# Tuning a minibinder for an Rgg regulator, swap by swap

The target is an HTH-type transcriptional regulator Rgg C-terminal domain-containing protein from Lactobacillaceae.

Target sequence: MRGWSFVIAKHNDFYTHILGALDLVISQLKSQPYNLSDNALYTYLIQAFSWTDYEFKFFQLILPALSPAELEPFLAKIERNLAKFGNATPYNQKSCNLICDIIFYFIQHQNYVNASHYLTLLENYDLTENLVYEKLLFTFFTNLKKLLLHQPANTWRRPLSKCIATAKFLDMPNLAEKFEQTILQITN

Starting binder: MAKKWKVIVFKTKSGLPGLSVENDDMREPITFNPDGSEIAESVEFDAETEEEALEASKKAKAFYES

Predicted structure:
């Protein structure tokens, strides 16, 4: 019965967090503001000091639903907890992928200072050949930064075009569109 | 652009709730399987609009409570 009671207790917390995650995913399609203070998952993640794979996965899922003000309290926590995993395999790919999502978040919110900060953090990770997706994103971000810094066009134009062409070649049309829209957002 | 979400709510053979979620912007689905056990039953929802999202939320909650 002891193991059964533990399973039941864990099940209730997990169920509550799953429902909170679902509500946040769905909130991105709603036209009305969503009150995060009532969301059990958001409350849990704010209070959790030590993050495991569990917290990172839930955070990555809800990240697009957070406003800049709602994200701000997480930043020091994210960096502290990412440092615990370092570059250790198998966590290297997961950490790189999350950092890429955070970089996109800040670019999309026109916070290029923080986007650059997380790009620098990403540079400390080992982007081995099996991390093809993350290497493509790293190349995109690196050259996008050159565009943002107003470096001569011949230093970034062809590399950015190659990133788009590569995504199309690999049959990744959503990524190609995201690259194109990101460039358009910045140049307008 | 508006994201299209695919949401799979499931119960494992051990009776635990699970969730798998993806959209067009994600590298791969994010899956929460609490003990790694085999999926016993599941329901899949697609949501691209607010109306579809509200319906999916209602069905997911009913599924977990059944």
């Amino acid at each position: 019965m002891r193991g059964w009671s533990f399973v039941i207790a864990k099940h209730n917390d997990f169920y509550t967090h799953i429902l909170g995650a679902l509500d946040l995913v769905i909130s991105q399609l709603k036209s009305q503001p969503y009150n995060l203070s009532d969301n059990a998952l958001y409350t849990y993640l704010i209070q959790a000091f030590s993050w495991t794979d569990y917290e990172f996965k839930f955070f990555q899922l809800i990240l697009p639903a957070l406003s800049p003000a709602e994200l701000e309290p997480f930043l020091a926590k994210i960096e502290r907890n990412l440092a615990k995993f370092g570059n250790a395999t198998p966590y290297n790919q997961k950490s790189c992928n999350l950092i890429c999502d955070i970089i996109f978040y800040f670019i999309q919110h026109q916070n290029y200072v923080n986007a650059s900060h997380y790009l620098t953090l990403l540079e400390n990770y080992d982007l081995t050949e099996n991390l093809v997706y993350e290497k493509l994103l790293f190349t995109f971000f690196t050259n996008l930064k050159k565009l943002l810094l107003h470096q001569p066009a011949n230093t970034w134009r062809r590399p950015l075009s190659k990133c788009i062409a590569t995504a199309k070649f690999l049959d990744m049309p959503n990524l190609a569109e995201k690259f194109e829209q990101t460039i358009l957002q910045i140049t307008n | 652009m508006a994201k299209k979400w695919k949401v799979i709510v499931f119960k494992t053979k051990s009776g635990l709730p699970g969730l798998s979620v993806e959209n067009d912007d994600m590298r791969e689905p994010i899956t929460f399987n609490p003990d790694g056990s085999e999926i016993a039953e599941s329901v899949e929802f697609d949501a691209e609009t607010e109306e579809e999202a509200l319906e999916a939320s209602k069905k997911a909650k009913a599924f977990y409570e059944s």

All structures and binding effects here come from computation rather than experiment.

## 1. Glu50Leu and Ser57His

On the binder's helix, Glu50 rests against target Lys30, while Ser57 grazes target Asp23 and Ile26. With both swapped, predicted affinity falls, so the starting design remains the template, the best design so far.

Leu50 adds contact with target Ile26, and His57 meets target Leu19 and Leu22 and hydrogen-bonds to Asp23. Lost packing elsewhere, including binder Ala53 on target Leu29, may outweigh these additions.

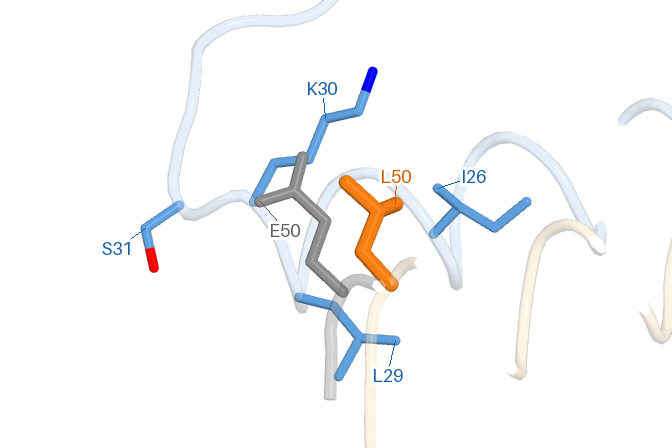
Glu50Leu, with the old side chain gray, the new one orange, and target residues including Ile26 and Lys30 blue. These views use one predicted model apiece and draw its polar contacts as dashes; the text goes by what most predictions agree on, which may be fewer bonds.

## 2. Glu50Leu

This time Glu50, the neighbor of target Lys30, changes alone. The modelled interaction gets much weaker, and no reliable binding pose emerges. An acid may suit that lysine better than leucine does, and His57 may have cushioned the loss before.

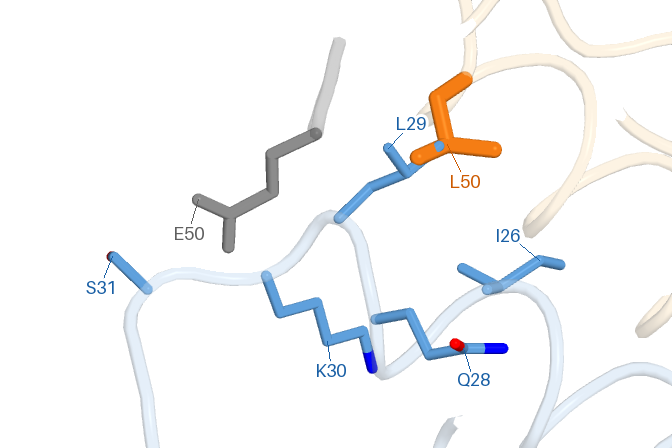
Glu50Leu overlaid on the template's pose, near target Ile26, Leu29 and Lys30.

## 3. Pro17Phe and Arg27Ala

Binder Pro17, on strand 2, touches target Tyr15, while loop residue Arg27 lies against target Tyr133 and forms a salt bridge with Glu134. The result is a large predicted loss, with no dependable pose. Losing either proline's rigidity or the charge pair could be responsible.

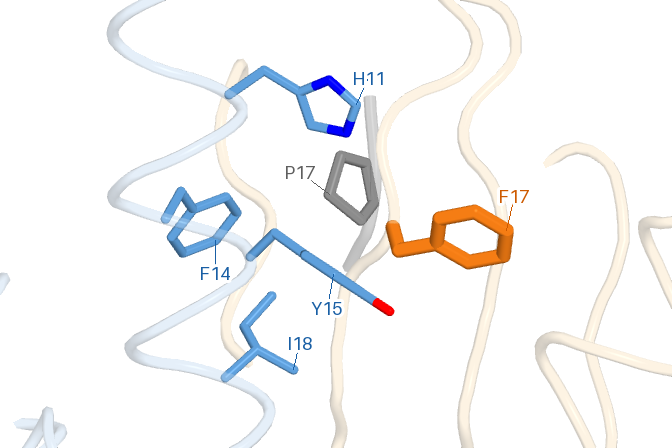
Pro17Phe overlaid on the template's pose, near target Phe14, Tyr15 and Ile18.

## 4. Ala53Val

Ala53, on the binder's helix, nestles against target Ile26 and Leu29. The variant underperforms in silico. Valine keeps those neighbors, and binder Glu50 gains a salt bridge to target Lys30, so contacts don't explain the drop. Valine's branched shape may suit the helix poorly.

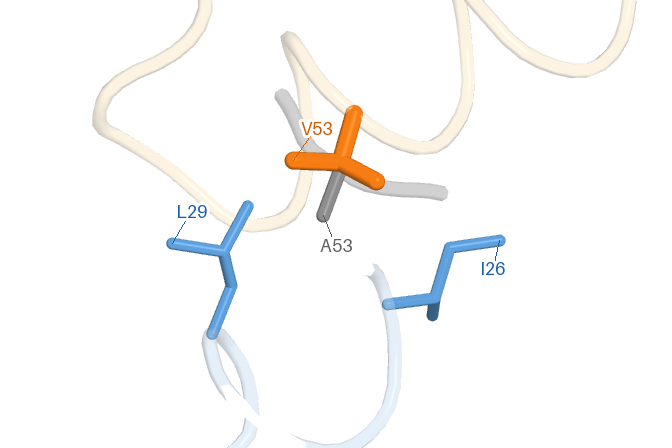
Ala53Val beside target Ile26 and Leu29.

## 5. Gly15Phe and Val21Phe

On binder strand 2, Gly15 brushes target His11, and Val21 contacts target Val25 and Leu61. Predicted affinity falls sharply. The binder has no convincing placement, perhaps because one or both rings are too bulky.

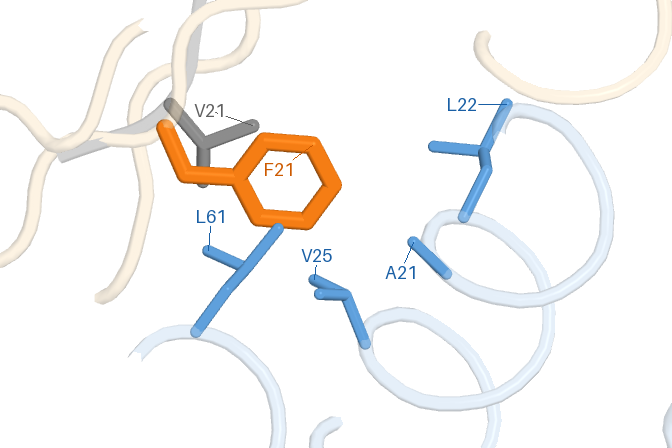
Val21Phe among target Leu22, Val25 and Leu61.

## 6. Asn23Ser and Lys58Glu

Neither binder Asn23, on strand 2, nor Lys58, on the helix, touches the target consistently. The pair brings a predicted gain and becomes the template. The new residues also lack steady contacts, so the cause is unclear, though longer-range electrostatics could contribute.

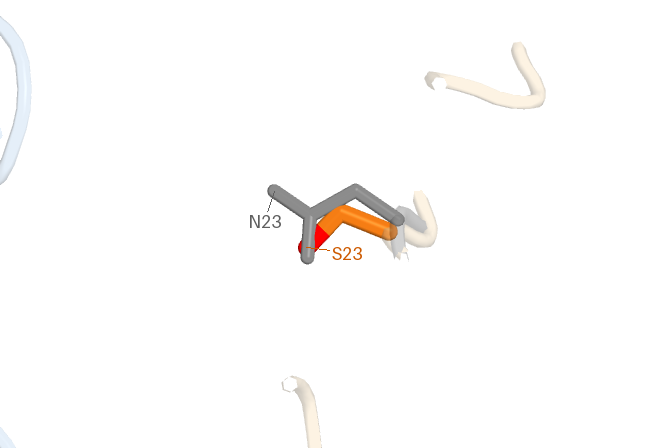
Asn23Ser, with no target residue near enough to draw.

## 7. Val21Met

In this template, binder Val21 leans on target Leu61. With methionine, the modelled interaction gets weaker. The longer chain also reaches target Leu22 and Val25, but binder Pro17 loses target Tyr15, among other changes. Extra bulk may unsettle the strand's fit.

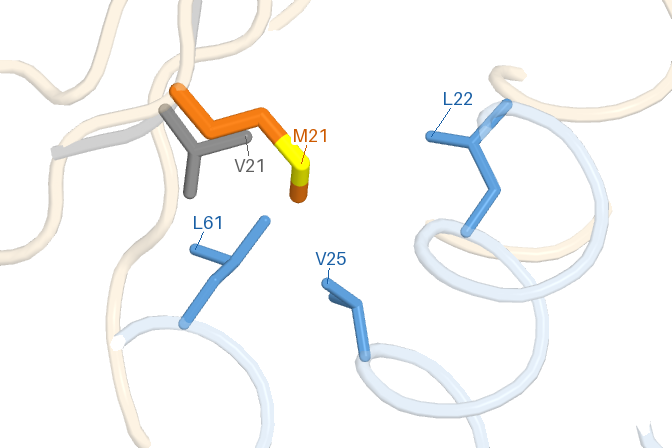
Val21Met with target Leu22, Val25 and Leu61.

## 8. Phe32Ile

Phe32, on binder strand 3, sits among target Phe14, Lys57, Phe58 and Leu61. This variant outperforms the template in silico and replaces it.

Ile32 fits against target Tyr54, Lys57 and Phe58, while binder Leu16 and Pro17 pick up target Phe14. A smaller hydrophobic side chain plausibly lets the adjacent strand settle in.

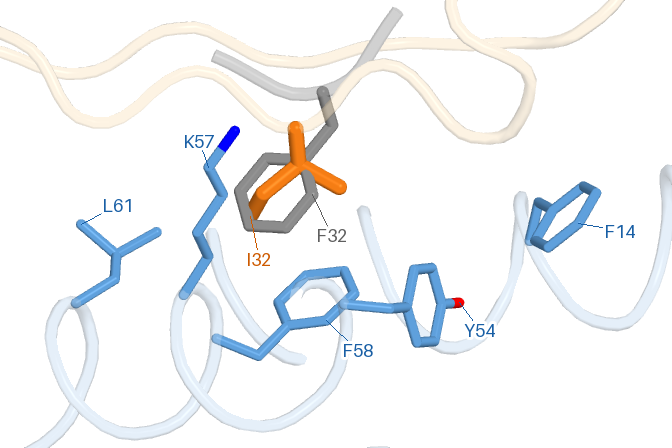
Phe32Ile among target Phe14, Tyr54, Lys57 and Phe58.

## 9. Ile30Phe

On the same strand, binder Ile30 contacts target Lys57, Gln60 and Leu61. A large predicted loss follows the swap. Phe30 misses Gln60, binder Thr31 loses its backbone hydrogen bond to target Lys57, and Ile32 leaves target Tyr54. The ring probably pries the strand away.

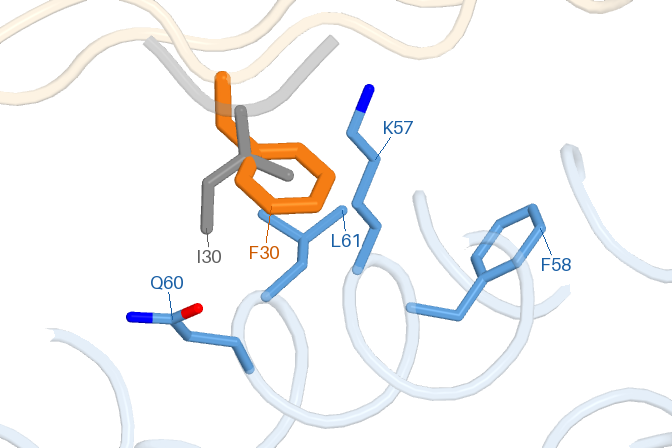
Ile30Phe beside target Lys57, Gln60 and Leu61.

## 10. Pro34Lys and Ala47Glu

Binder loop residue Pro34 rests on target Phe14, and Ala47, on strand 4, skims target Leu29. Predicted affinity falls. Both replacements keep those contacts, but packing rearranges elsewhere, and binder Ile32 again loses target Tyr54. A looser loop is one possible cause, though neither swap is tested alone.

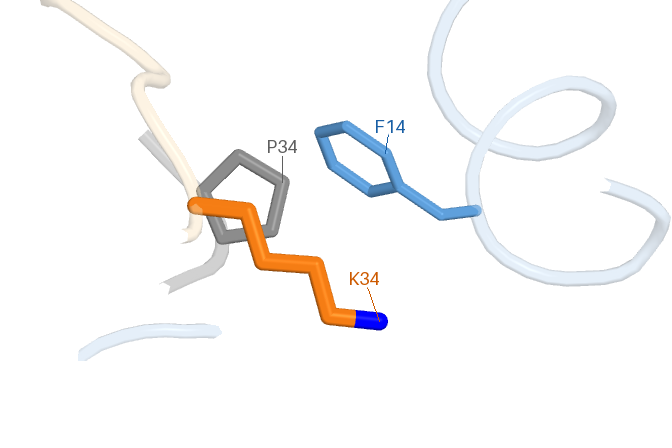
Pro34Lys next to target Phe14.

## 11. Trp5Leu and Ser57Ala

Trp5, on binder strand 1, covers target Val25 and Leu29, while Ser57 only grazes target Asp23 and Ile26. The modelled interaction gets stronger, and both swaps join the template.

Leu5 hardly reaches the target, but Ala57 sits against target Ile26. Binder Phe63 now meets target Trp4 and Phe6, and Glu65 gains a backbone hydrogen bond with target Lys10. Together, reduced bulk and a helix-friendly alanine may seat the helix better.

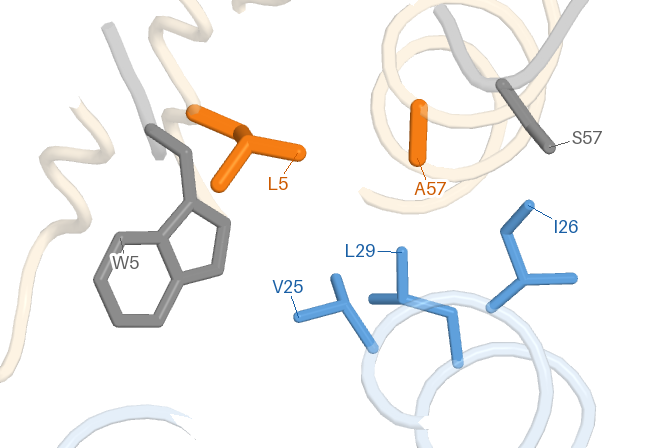
Trp5Leu and Ser57Ala near target Val25, Ile26 and Leu29, with the old binder overlaid on the new pose.

## 12. Lys3Met and Phe45Arg

Binder Lys3, in a loop, and Phe45, on strand 4, have no lasting target contacts. The variant underperforms badly in silico. Met3 finds target Leu29, but binder Lys61 and Phe63 lose packing. Arg45 remains outside the interface, where its charge might disturb the binder's own fold.

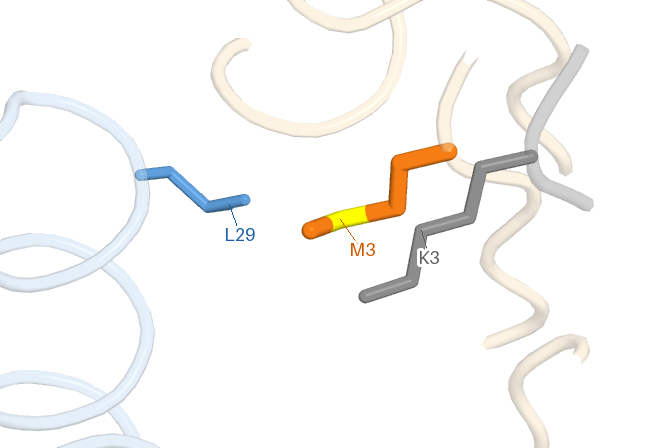
Lys3Met beside target Leu29.

## 13. Val7Ile

Val7, on binder strand 1, just reaches target Leu22. Predicted affinity holds about steady, and the template stays. Isoleucine makes the same glancing contact, so its extra carbon apparently adds little.

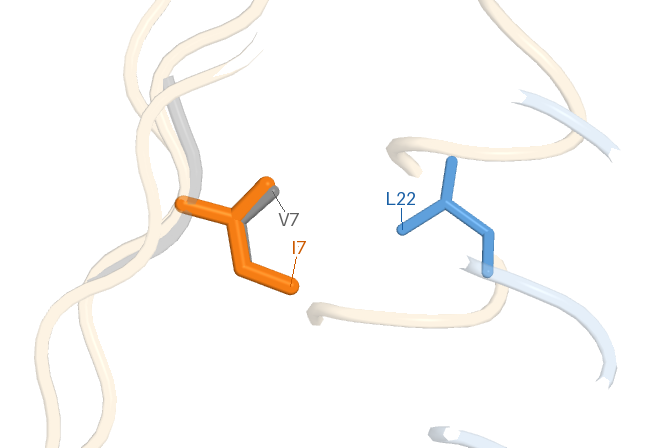
Val7Ile near target Leu22.

## 14. Ile32Asp

Binder Ile32 lies against target Tyr54, Lys57 and Phe58. Aspartate brings a steep predicted loss and leaves the pose uncertain. Despite the nearby lysine, this aromatic patch probably cannot repay the cost of stripping water from a charged group.

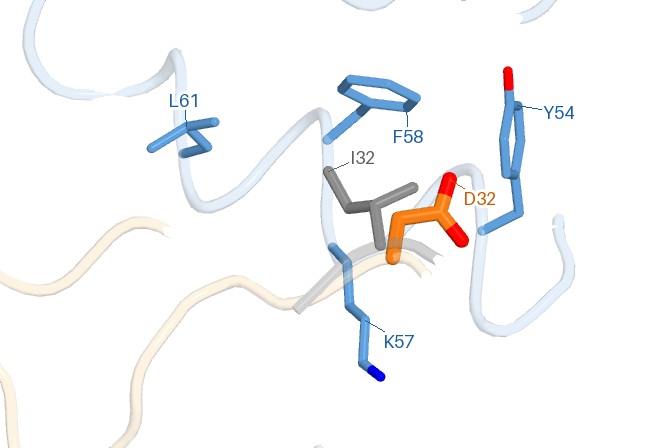
Ile32Asp overlaid on the template's pose, among target Tyr54, Lys57 and Phe58.

## 15. Ala60Ile

Ala60, on the binder's helix, lightly touches target Leu22. The modelled interaction gets weaker. Ile60 presses on that leucine, but the pose shifts, and binder Glu58 loses the salt bridge it now makes with target Lys30 in the template. The larger side chain may act as a wedge.

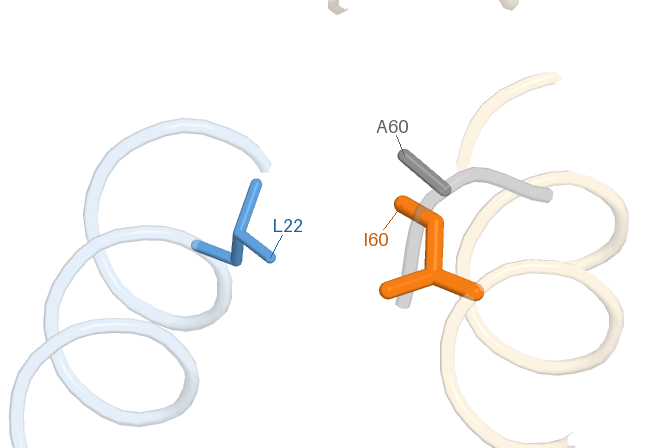
Ala60Ile beside target Leu22.

## 16. Met26Tyr

Binder loop residue Met26 brushes target Leu61. The variant roughly ties in silico and is not kept. Tyr26 contacts target Leu61 and Pro64 and hydrogen-bonds to the leucine's backbone. However, the binder moves and its Pro17, Asp24 and Arg27 shed contacts, which may cancel the benefit.

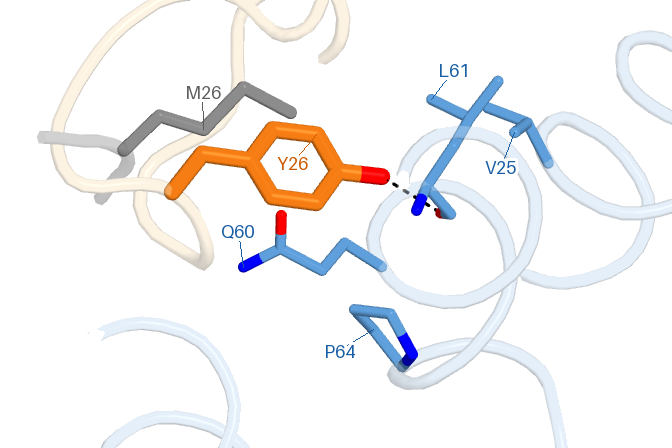
Met26Tyr near target Leu61 and Pro64.

## 17. Val21Arg and Asp24Ser

Binder Val21 touches target Leu61, and loop residue Asp24 touches target Asn174. Predicted affinity falls a long way. Arg21 hydrogen-bonds to the leucine's backbone, but Ser24 scarcely reaches Asn174, and the shifted pose breaks binder Thr31's bond to target Lys57. Crowding at position 21 would fit earlier variants, though Asp24Ser may contribute.

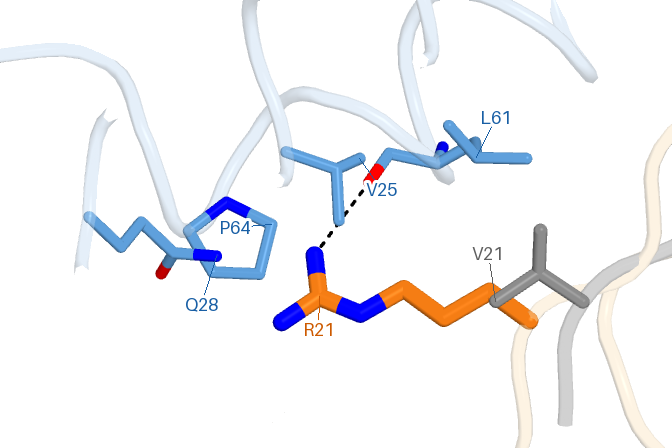
Val21Arg near target Val25 and Leu61.

## 18. Glu41Ile

Glu41, on binder strand 4, lies against target Trp4. The swap gives a predicted loss. Ile41 makes no steady target contact, and binder Phe63 loses target Trp4 and Phe6. Glutamate may help position this target loop.

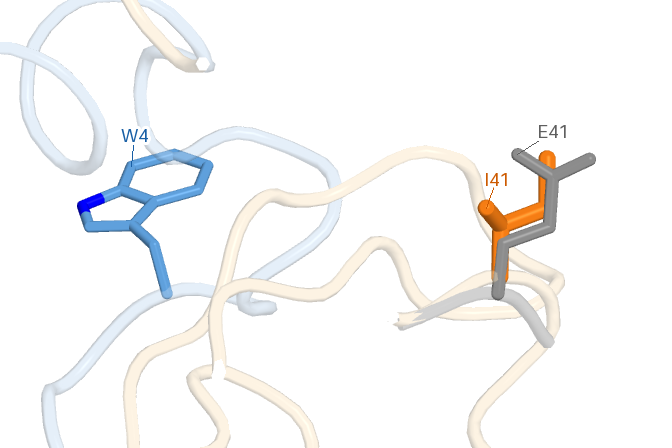
Glu41Ile near target Trp4.

## What this target wants

The best design is variant 11, which carries Trp5Leu, Asn23Ser, Phe32Ile, Ser57Ala and Lys58Glu and far outperforms the start in silico.

Final binder: MAKKLKVIVFKTKSGLPGLSVESDDMREPITINPDGSEIAESVEFDAETEEEALEAAEKAKAFYES

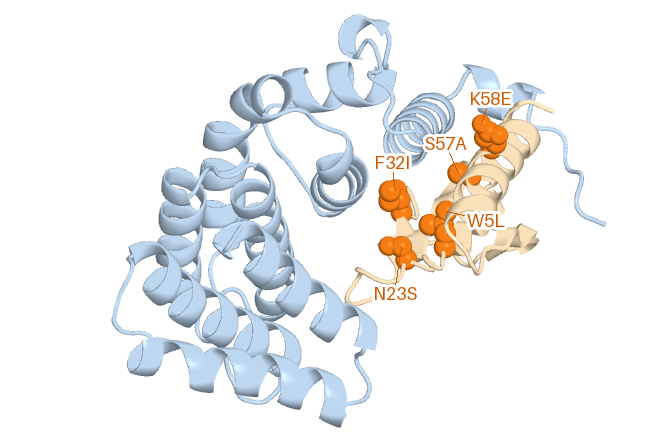
The final complex, with the target pale blue, the binder pale orange and the changed side chains as orange spheres.

The predictions favor modestly sized hydrophobic side chains along the binder's strands. Ile30 and Ile32 cover the target helix from Tyr54 to Leu61, flanking Thr31's backbone hydrogen bond. Binder Pro17 and Leu19 meet target Ile18, and Val21 meets target Leu61.

On the binder's helix, the favored design keeps alanines at 53, 57 and 60, with aromatic Phe63 and Tyr64 against target Phe6 and its surroundings. Complementary charges pair binder Arg27, Glu58 and Lys61 with target Glu134, Lys30 and Asp23, respectively. Many of these contacts are never tested individually.

The models argue against extra bulk at binder positions 21, 30, 53 and 60, an acid at 32, and hydrophobic replacements for Glu41 or Glu50. A larger side chain often wins a local contact while costing others, so each swap is best judged across the whole interface.